# Tuning a minibinder against bacterial ribosome hibernation promoting factor

The target was the ribosome hibernation promoting factor of bacteria.

Target sequence: MLVKISARHGQLSPELQQFIREKAEKLVHYFERLTAVEVTVDLKGDTKQVEFLVSAEHKHDFVARESAGDVRAAVDLIMDKLEKQLTRYKEKIQDHRRTPPMGGLP

Starting binder sequence: LEEEARRLMEEGRRLAAEVRRMLARSGPESDPEKREDIHMYLNMIGEAMYLIERTDDEARLRRFMRMLRDFMEELREIVAQ

Structure prediction before any mutation:
Amino acid sequence: MLVKISARHGQLSPELQQFIREKAEKLVHYFERLTAVEVTVDLKGDTKQVEFLVSAEHKHDFVARESAGDVRAAVDLIMDKLEKQLTRYKEKIQDHRRTPPMGGLP
Amino acid sequence: LEEEARRLMEEGRRLAAEVRRMLARSGPESDPEKREDIHMYLNMIGEAMYLIERTDDEARLRRFMRMLRDFMEELREIVAQ
Repeated sequence: MLVKISARHGQLSPELQQFIREKAEKLVHYFERLTAVEVTVDLKGDTKQVEFLVSAEHKHDFVARESAGDVRAAVDLIMDKLEKQLTRYKEKIQDHRRTPPMGGLP
Repeated sequence: LEEEARRLMEEGRRLAAEVRRMLARSGPESDPEKREDIHMYLNMIGEAMYLIERTDDEARLRRFMRMLRDFMEELREIVAQ
């Protein structure tokens, strides 16, 4: 899984980039078929905006964005959103692929 | 492409408004897992439209439009259950 981190209107410290990378890499625990995560951080103003664009196999994408006074806080909120999105998607494709046709249909 | 994006976002806004009205008419205790999934897809639809409005790059615009179409299709399927 490839992780790309970009910043607007400022620079991210090496420690903050490592924090973001480590969080992004944990997303494979919820759904293993992820191919890339693109993280954009906008440092303009008092409210920092963070965006995760998550790519899965077969061109399935996920998106989460948050704004907070601190980049780490925004990332943590995004991780909560993506966990739900990835978990729900994994459940959906497993049910469709594993669930036999329902009995009672002619 | 830009006309297609505008039309798609209009369709997304109409779908979101219709689904929100359906949520308001149904009781909060009816199928709470389905209602949670509906809210999740409504949020993702909003995020996709936000990205469409902010991008000048054609490749990214095509990607975000695909995301919006996929989210809308999923929402329609959930609502139809």

All structures and effects on binding were computed, not measured, and reflect how a predictive model judged the interface.

## 1. Phe64 to Met

Changing binder Phe64 to Met gave a mutant predicted to bind worse than the starting sequence, which remained the working design, the best so far and the basis for the next mutant. From the binder's third helix, the phenyl ring had rested on target Leu53, whereas methionine only grazed it. A broad, rigid ring probably covered this leucine better than a thin, flexible chain.

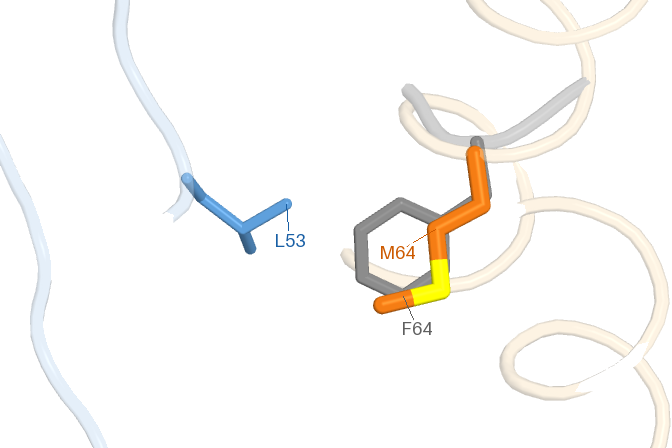
Binder Phe64 to Met beside target Leu53, with the old side chain gray, the new one orange and the target blue. Each close-up shows one of several predicted models, with close polar atoms joined by dashes; a bond that most other predictions lack is treated as absent in the text.

## 2. Phe64 to Glu

With binder Phe64 changed to Glu, predicted binding was far worse. The mutant could not be placed reliably on the target, so its contacts were unknown. A charged carboxylate would plausibly be a poor partner for the nonpolar target Leu53.

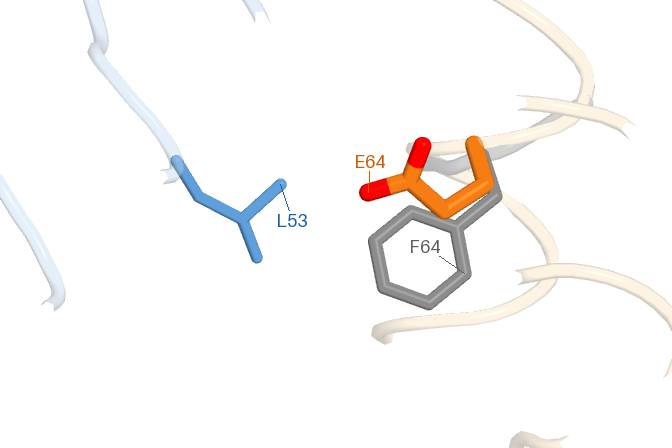
Binder Phe64 to Glu near target Leu53, with the mutant laid onto the working design's pose.

## 3. Met44 to Asp and Phe64 to Met

This mutant combined binder Met44 to Asp with Phe64 to Met and was predicted to bind far worse. Met44, on the second helix, had lain against target Gln85, while the shorter aspartate only brushed target Val63 and Gln85. Met64 again scarcely reached target Leu53. Since Phe64 to Met alone had cost less, the aspartate probably added to the damage.

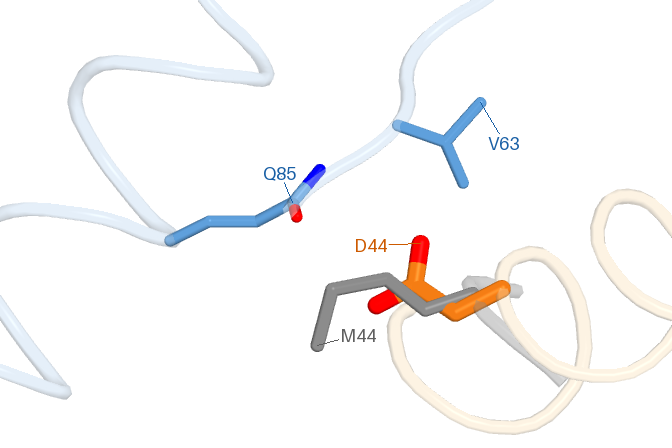
Binder Met44 to Asp with target Val63 and Gln85.

## 4. Tyr50 to Phe and Met67 to Ala

Binder Tyr50 to Phe and Met67 to Ala together made predicted binding worse. On the second helix, Phe50 still leaned on target Arg65. On the third, Met67 had spanned Leu53, Asp61 and Val63 on the target's strands, but alanine barely reached Asp61. That lost packing seemed the likelier cause, although neither change was tested alone.

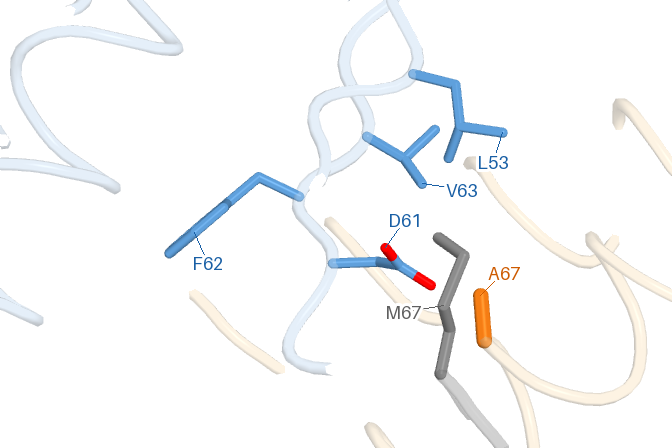
Binder Met67 to Ala with target Leu53, Asp61, Phe62 and Val63.

## 5. Phe71 to Tyr

The binder Phe71 to Tyr mutant was predicted to bind better and became the working design. This third-helix ring stayed against target Val63, and its new hydroxyl formed a hydrogen bond to the backbone of target Asp61. Binder Arg66 also gained a salt bridge to that aspartate. Tyrosine apparently suited the site because it added a polar contact without giving up the ring's packing.

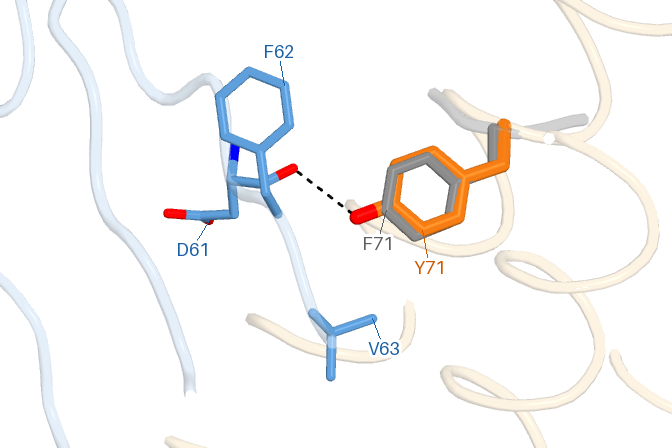
Binder Phe71 to Tyr with target Asp61, Phe62 and Val63.

## 6. Glu33 to Trp and Tyr50 to Asp

Changing binder Glu33 to Trp and Tyr50 to Asp, both on the second helix, led to worse predicted binding. Glu33 had sat near the like-charged target Glu91, and tryptophan found no lasting partner. Asp50 stayed against target Arg65 and formed a salt bridge with it, but binder Arg54 now lay close to that same positive charge. The contacts did not settle which change was responsible.

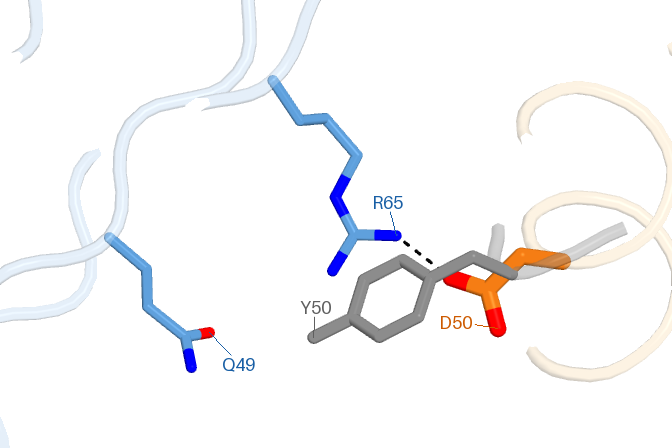
Binder Tyr50 to Asp with target Gln49 and Arg65.

## 7. Met40 to Leu and Arg63 to Glu

A mutant carrying binder Met40 to Leu and Arg63 to Glu was predicted to bind far worse. Leu40 still met Gln85 and Arg88 on the target's helix but lost Lys84. Arg63, on the binder's third helix, had formed salt bridges with target Glu38 and Asp61, covered Leu53 and hydrogen-bonded to Ser55.

Glutamate gave all this up and put a negative charge beside target Asp61, while binder Phe64 came off target Leu53. The charge reversal probably mattered more, though it was not isolated.

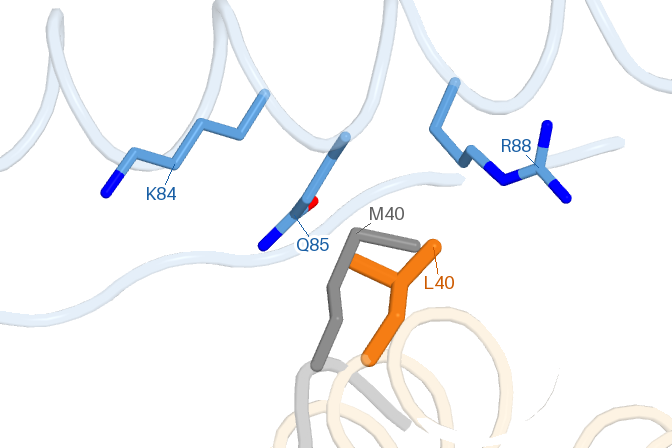
Binder Met40 to Leu with target Lys84, Gln85 and Arg88.

## 8. Glu33 to Ala and Met67 to Gly

When binder Glu33 became Ala and Met67 became Gly, the design was predicted to bind far worse. Neither new residue held a contact with the target. Glycine removed the side chain that had covered target Leu53, Asp61 and Val63, and it also tends to destabilize helices. Together with mutant 4, this suggested that position 67 needed bulk.

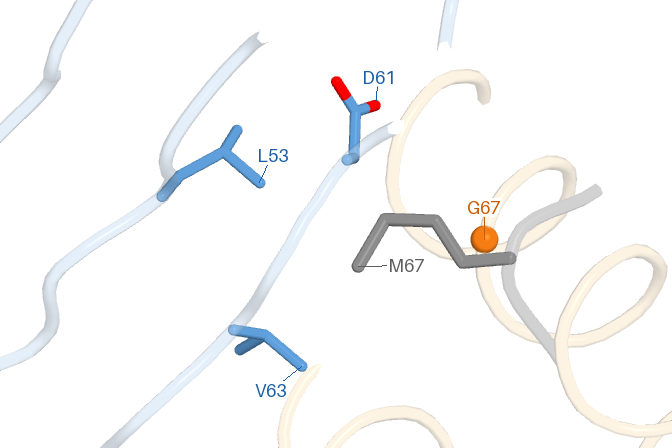
Binder Met67 to Gly with target Leu53, Asp61 and Val63.

## 9. Asp37 to Ser and Ile78 to Tyr

Binder Asp37 to Ser and Ile78 to Tyr left predicted binding about the same, and neither was kept. Serine gave up a salt bridge to target Arg88. Near the end of the third helix, position 78 traded a glancing contact with target Lys92 for one with Arg88. The Asp37 bridge looked dispensable, although binder Glu33 also moved clear of target Glu91, which may have compensated.

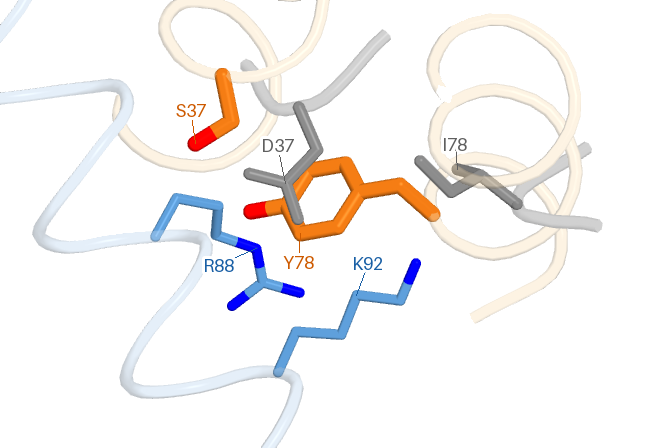
Binder Asp37 to Ser and Ile78 to Tyr with target Arg88 and Lys92.

## 10. Asn43 to His and Leu51 to Val

The second-helix changes Asn43 to His and Leu51 to Val produced a binder predicted to bind far worse. Histidine settled against target Lys81, which asparagine had only skimmed. Leu51 had lightly touched target Glu51 and Val63, and valine was similarly loose against Glu51 and Arg65. Elsewhere, binder Arg60 lost its salt bridge to target Glu38. These modest shifts did not clearly explain so large a drop.

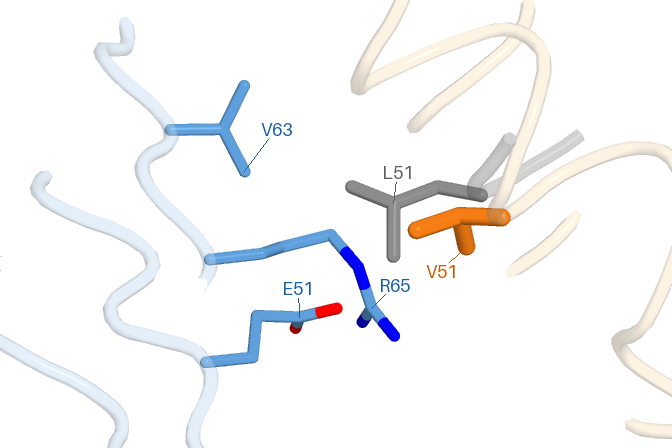
Binder Leu51 to Val with target Glu51, Val63 and Arg65.

## 11. Glu74 to Lys and Ile78 to Val

With binder Glu74 changed to Lys and Ile78 to Val, the mutant was predicted to bind about as well as the working design, which stayed in place. Position 74, on the third helix, exchanged a salt bridge to target Lys92 for packing against Tyr89, and Val78 made no consistent contact. Gains and losses may have balanced, or this end of the helix may have contributed little.

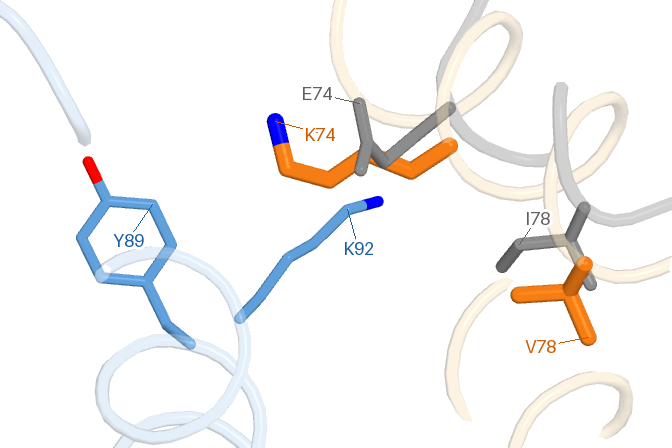
Binder Glu74 to Lys and Ile78 to Val with target Tyr89 and Lys92.

## 12. Leu51 to Phe

On its own, binder Leu51 to Phe made predicted binding worse. The ring pressed against target Glu51 and Val63, where leucine had made only light contact, so lost packing could not explain the result. A rigid aromatic group may have fitted awkwardly beside the target's carboxylate. More contact did not mean a better prediction.

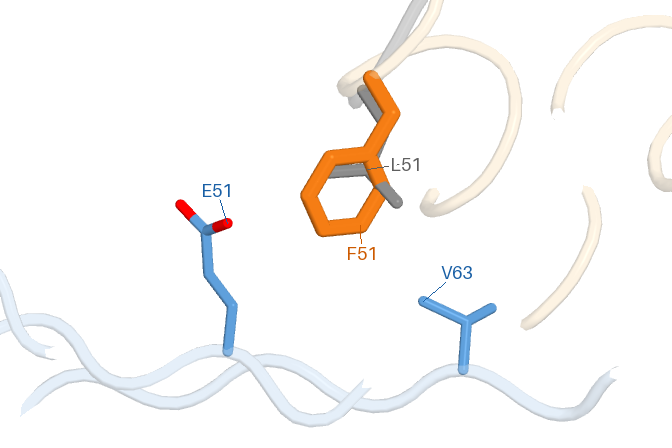
Binder Leu51 to Phe with target Glu51 and Val63.

## 13. Glu33 to Asp and Glu36 to Met

Changing binder Glu33 to Asp and Glu36 to Met made little difference to predicted binding, and the pair was set aside. On the second helix, Met36 lost the glutamate's salt bridges to target Lys84 and Arg88, while Asp33 no longer approached target Glu91. Relief of that repulsion may have offset the loss, or the bridges may have been weak, as those exposed to water often are.

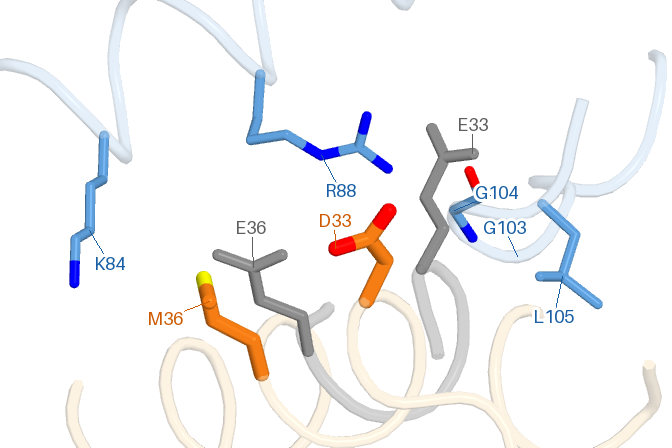
Binder Glu33 to Asp and Glu36 to Met with target residues including Lys84 and Arg88.

## 14. Tyr50 to Asp and Ile78 to Glu

Pairing binder Tyr50 to Asp with Ile78 to Glu left predicted binding essentially unchanged, so neither was carried forward. Asp50 again formed a salt bridge with target Arg65, with binder Arg54 close by, and Glu78 lost a faint contact with target Lys92. New bridges joined binder Asp37 to target Lys84 and binder Arg54 to target Glu51. Aspartate was thus tolerated here, suggesting that the decline in mutant 6 involved Trp33 or that particular combination.

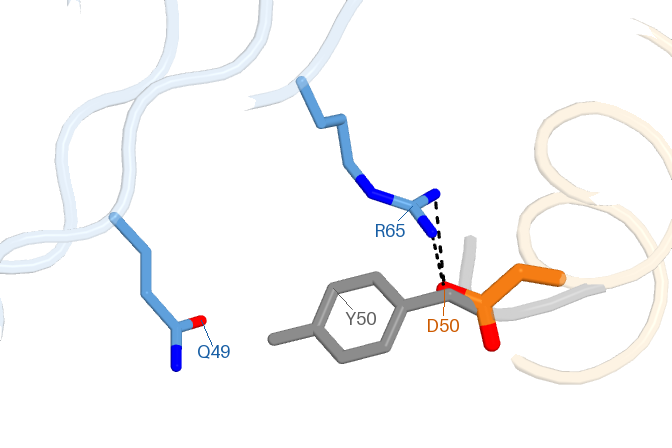
Binder Tyr50 to Asp with target Gln49 and Arg65.

## 15. Met67 to Asn

The single binder change Met67 to Asn gave a mutant predicted to bind far worse. No trustworthy arrangement of the complex emerged. Asparagine was probably too short and polar to replace methionine across target Leu53, Asp61 and Val63. This isolated the sensitivity of position 67, which the alanine and glycine mutants had only suggested.

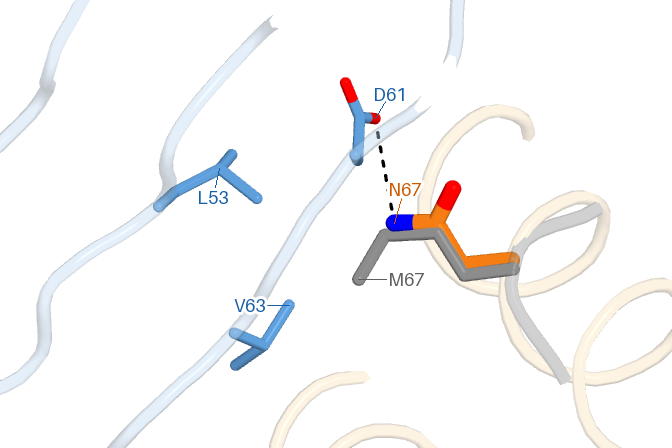
Binder Met67 to Asn with target Leu53, Asp61 and Val63.

## 16. Glu2 to Lys and Glu47 to Val

With binder Glu2 to Lys and Glu47 to Val, the mutant was predicted to bind better, and both changes joined Tyr71 in the working design. Position 2, on the first helix, had no stable target contact before or after. On the second helix, Val47 kept the packing against target Val63 and Arg65 but gave up the salt bridge to Arg65. Binder Arg66 also lost its bridge to target Asp61.

A nonpolar side chain may have suited target Val63 better than a carboxylate, which is costly to shield from water. An indirect contribution from Lys2 could not be excluded.

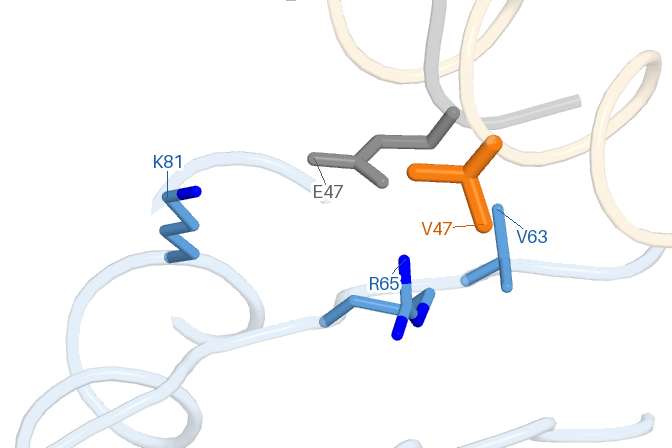
Binder Glu47 to Val with target Val63, Arg65 and Lys81.

## 17. Glu33 to Arg and Asn43 to Asp

Binder Glu33 to Arg and Asn43 to Asp brought better predicted binding, and this mutant became the working design. In the previous one, Glu33 had paired with target Arg88. Arginine instead formed a salt bridge with target Glu91, despite lying near the positive Arg88. Asp43 turned a marginal contact with target Lys81 into a salt bridge, while binder Glu77 lost its bridge to target Lys92. Closer charge matching along the target's helix was a plausible reason, but neither change could be credited alone.

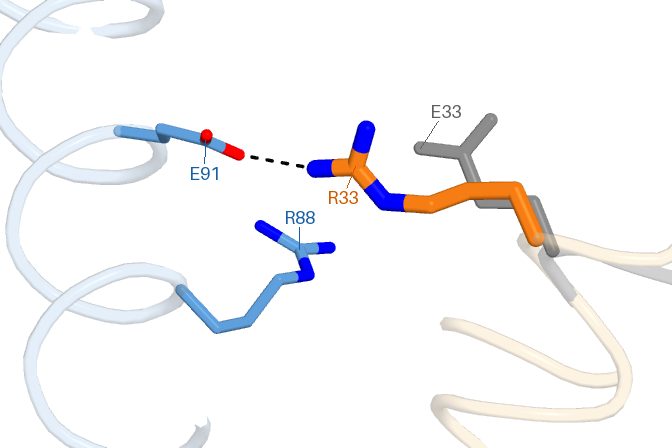
Binder Glu33 to Arg with target Arg88 and Glu91.

## 18. Glu36 to Asp and Asp43 to Glu

After binder Glu36 to Asp and Asp43 to Glu, predicted binding was much as before, and the working design was retained. Asp36 kept the salt bridge to target Lys84, lay against that residue and added a bridge to Arg88. Glu43 still paired with target Lys81. With the charges preserved, side-chain length appeared to matter little.

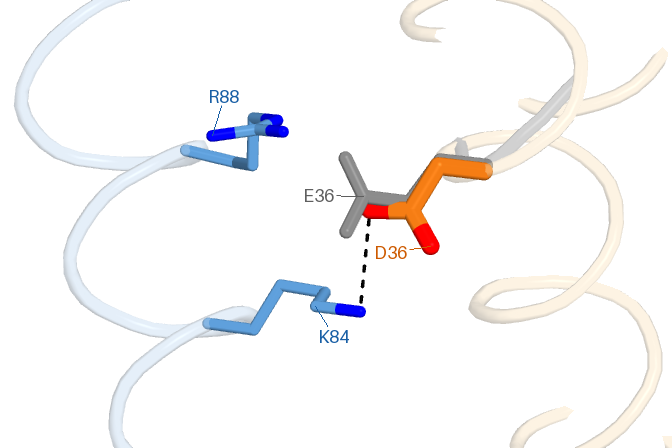
Binder Glu36 to Asp with target Lys84 and Arg88.

## The resulting design

Mutant 17 was the best overall, carrying Glu2 to Lys, Glu33 to Arg, Asn43 to Asp, Glu47 to Val and Phe71 to Tyr. It was predicted to bind far better than the starting binder, and its interface was modelled with confidence.

Final binder sequence: LKEEARRLMEEGRRLAAEVRRMLARSGPESDPRKREDIHMYLDMIGVAMYLIERTDDEARLRRFMRMLRDYMEELREIVAQ

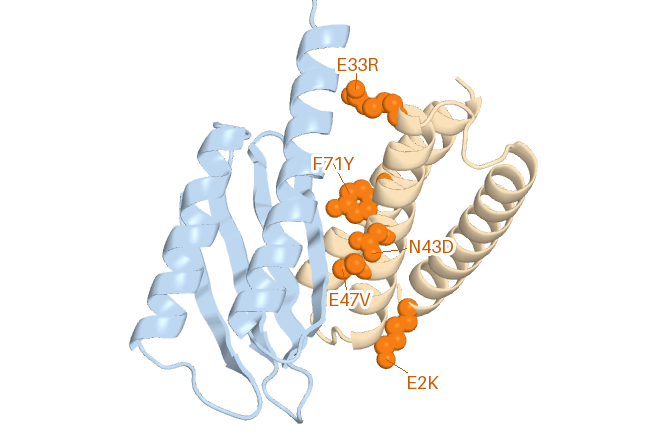
The whole final complex, with the target pale blue, the binder pale orange and the side chains that differ from the start as orange spheres.

## What this target wants from a binder

The predictions favored nonpolar cover over Leu53 and Val63 on the target's strands. The binder supplied it with an aromatic ring at position 64, a long methionine at 67 and a tyrosine at 71 whose hydroxyl reached the backbone of target Asp61. Valine at 47 also fitted, though it arrived as part of a pair. Beside this patch, the positive binder residues Arg60 and Arg63 met target Glu38 and Asp61.

Along the target's helix, the favored design packed Met40 and Met44 around target Gln85, set an acidic residue at 43 against target Lys81 and placed Arg33 against target Glu91. The salt bridges from binder positions 36, 37 and 74 looked less essential, since each was lost in a paired mutant with little predicted effect. Position 78 accepted varied side chains.

The predictions argued against methionine or glutamate at binder position 64 and small or polar residues at 67. With less certainty, because other changes accompanied them, they also disfavored acids at 44 and 63. Binder Leu51 was best left alone despite its slight contact, as both mutants that replaced it were predicted to bind worse.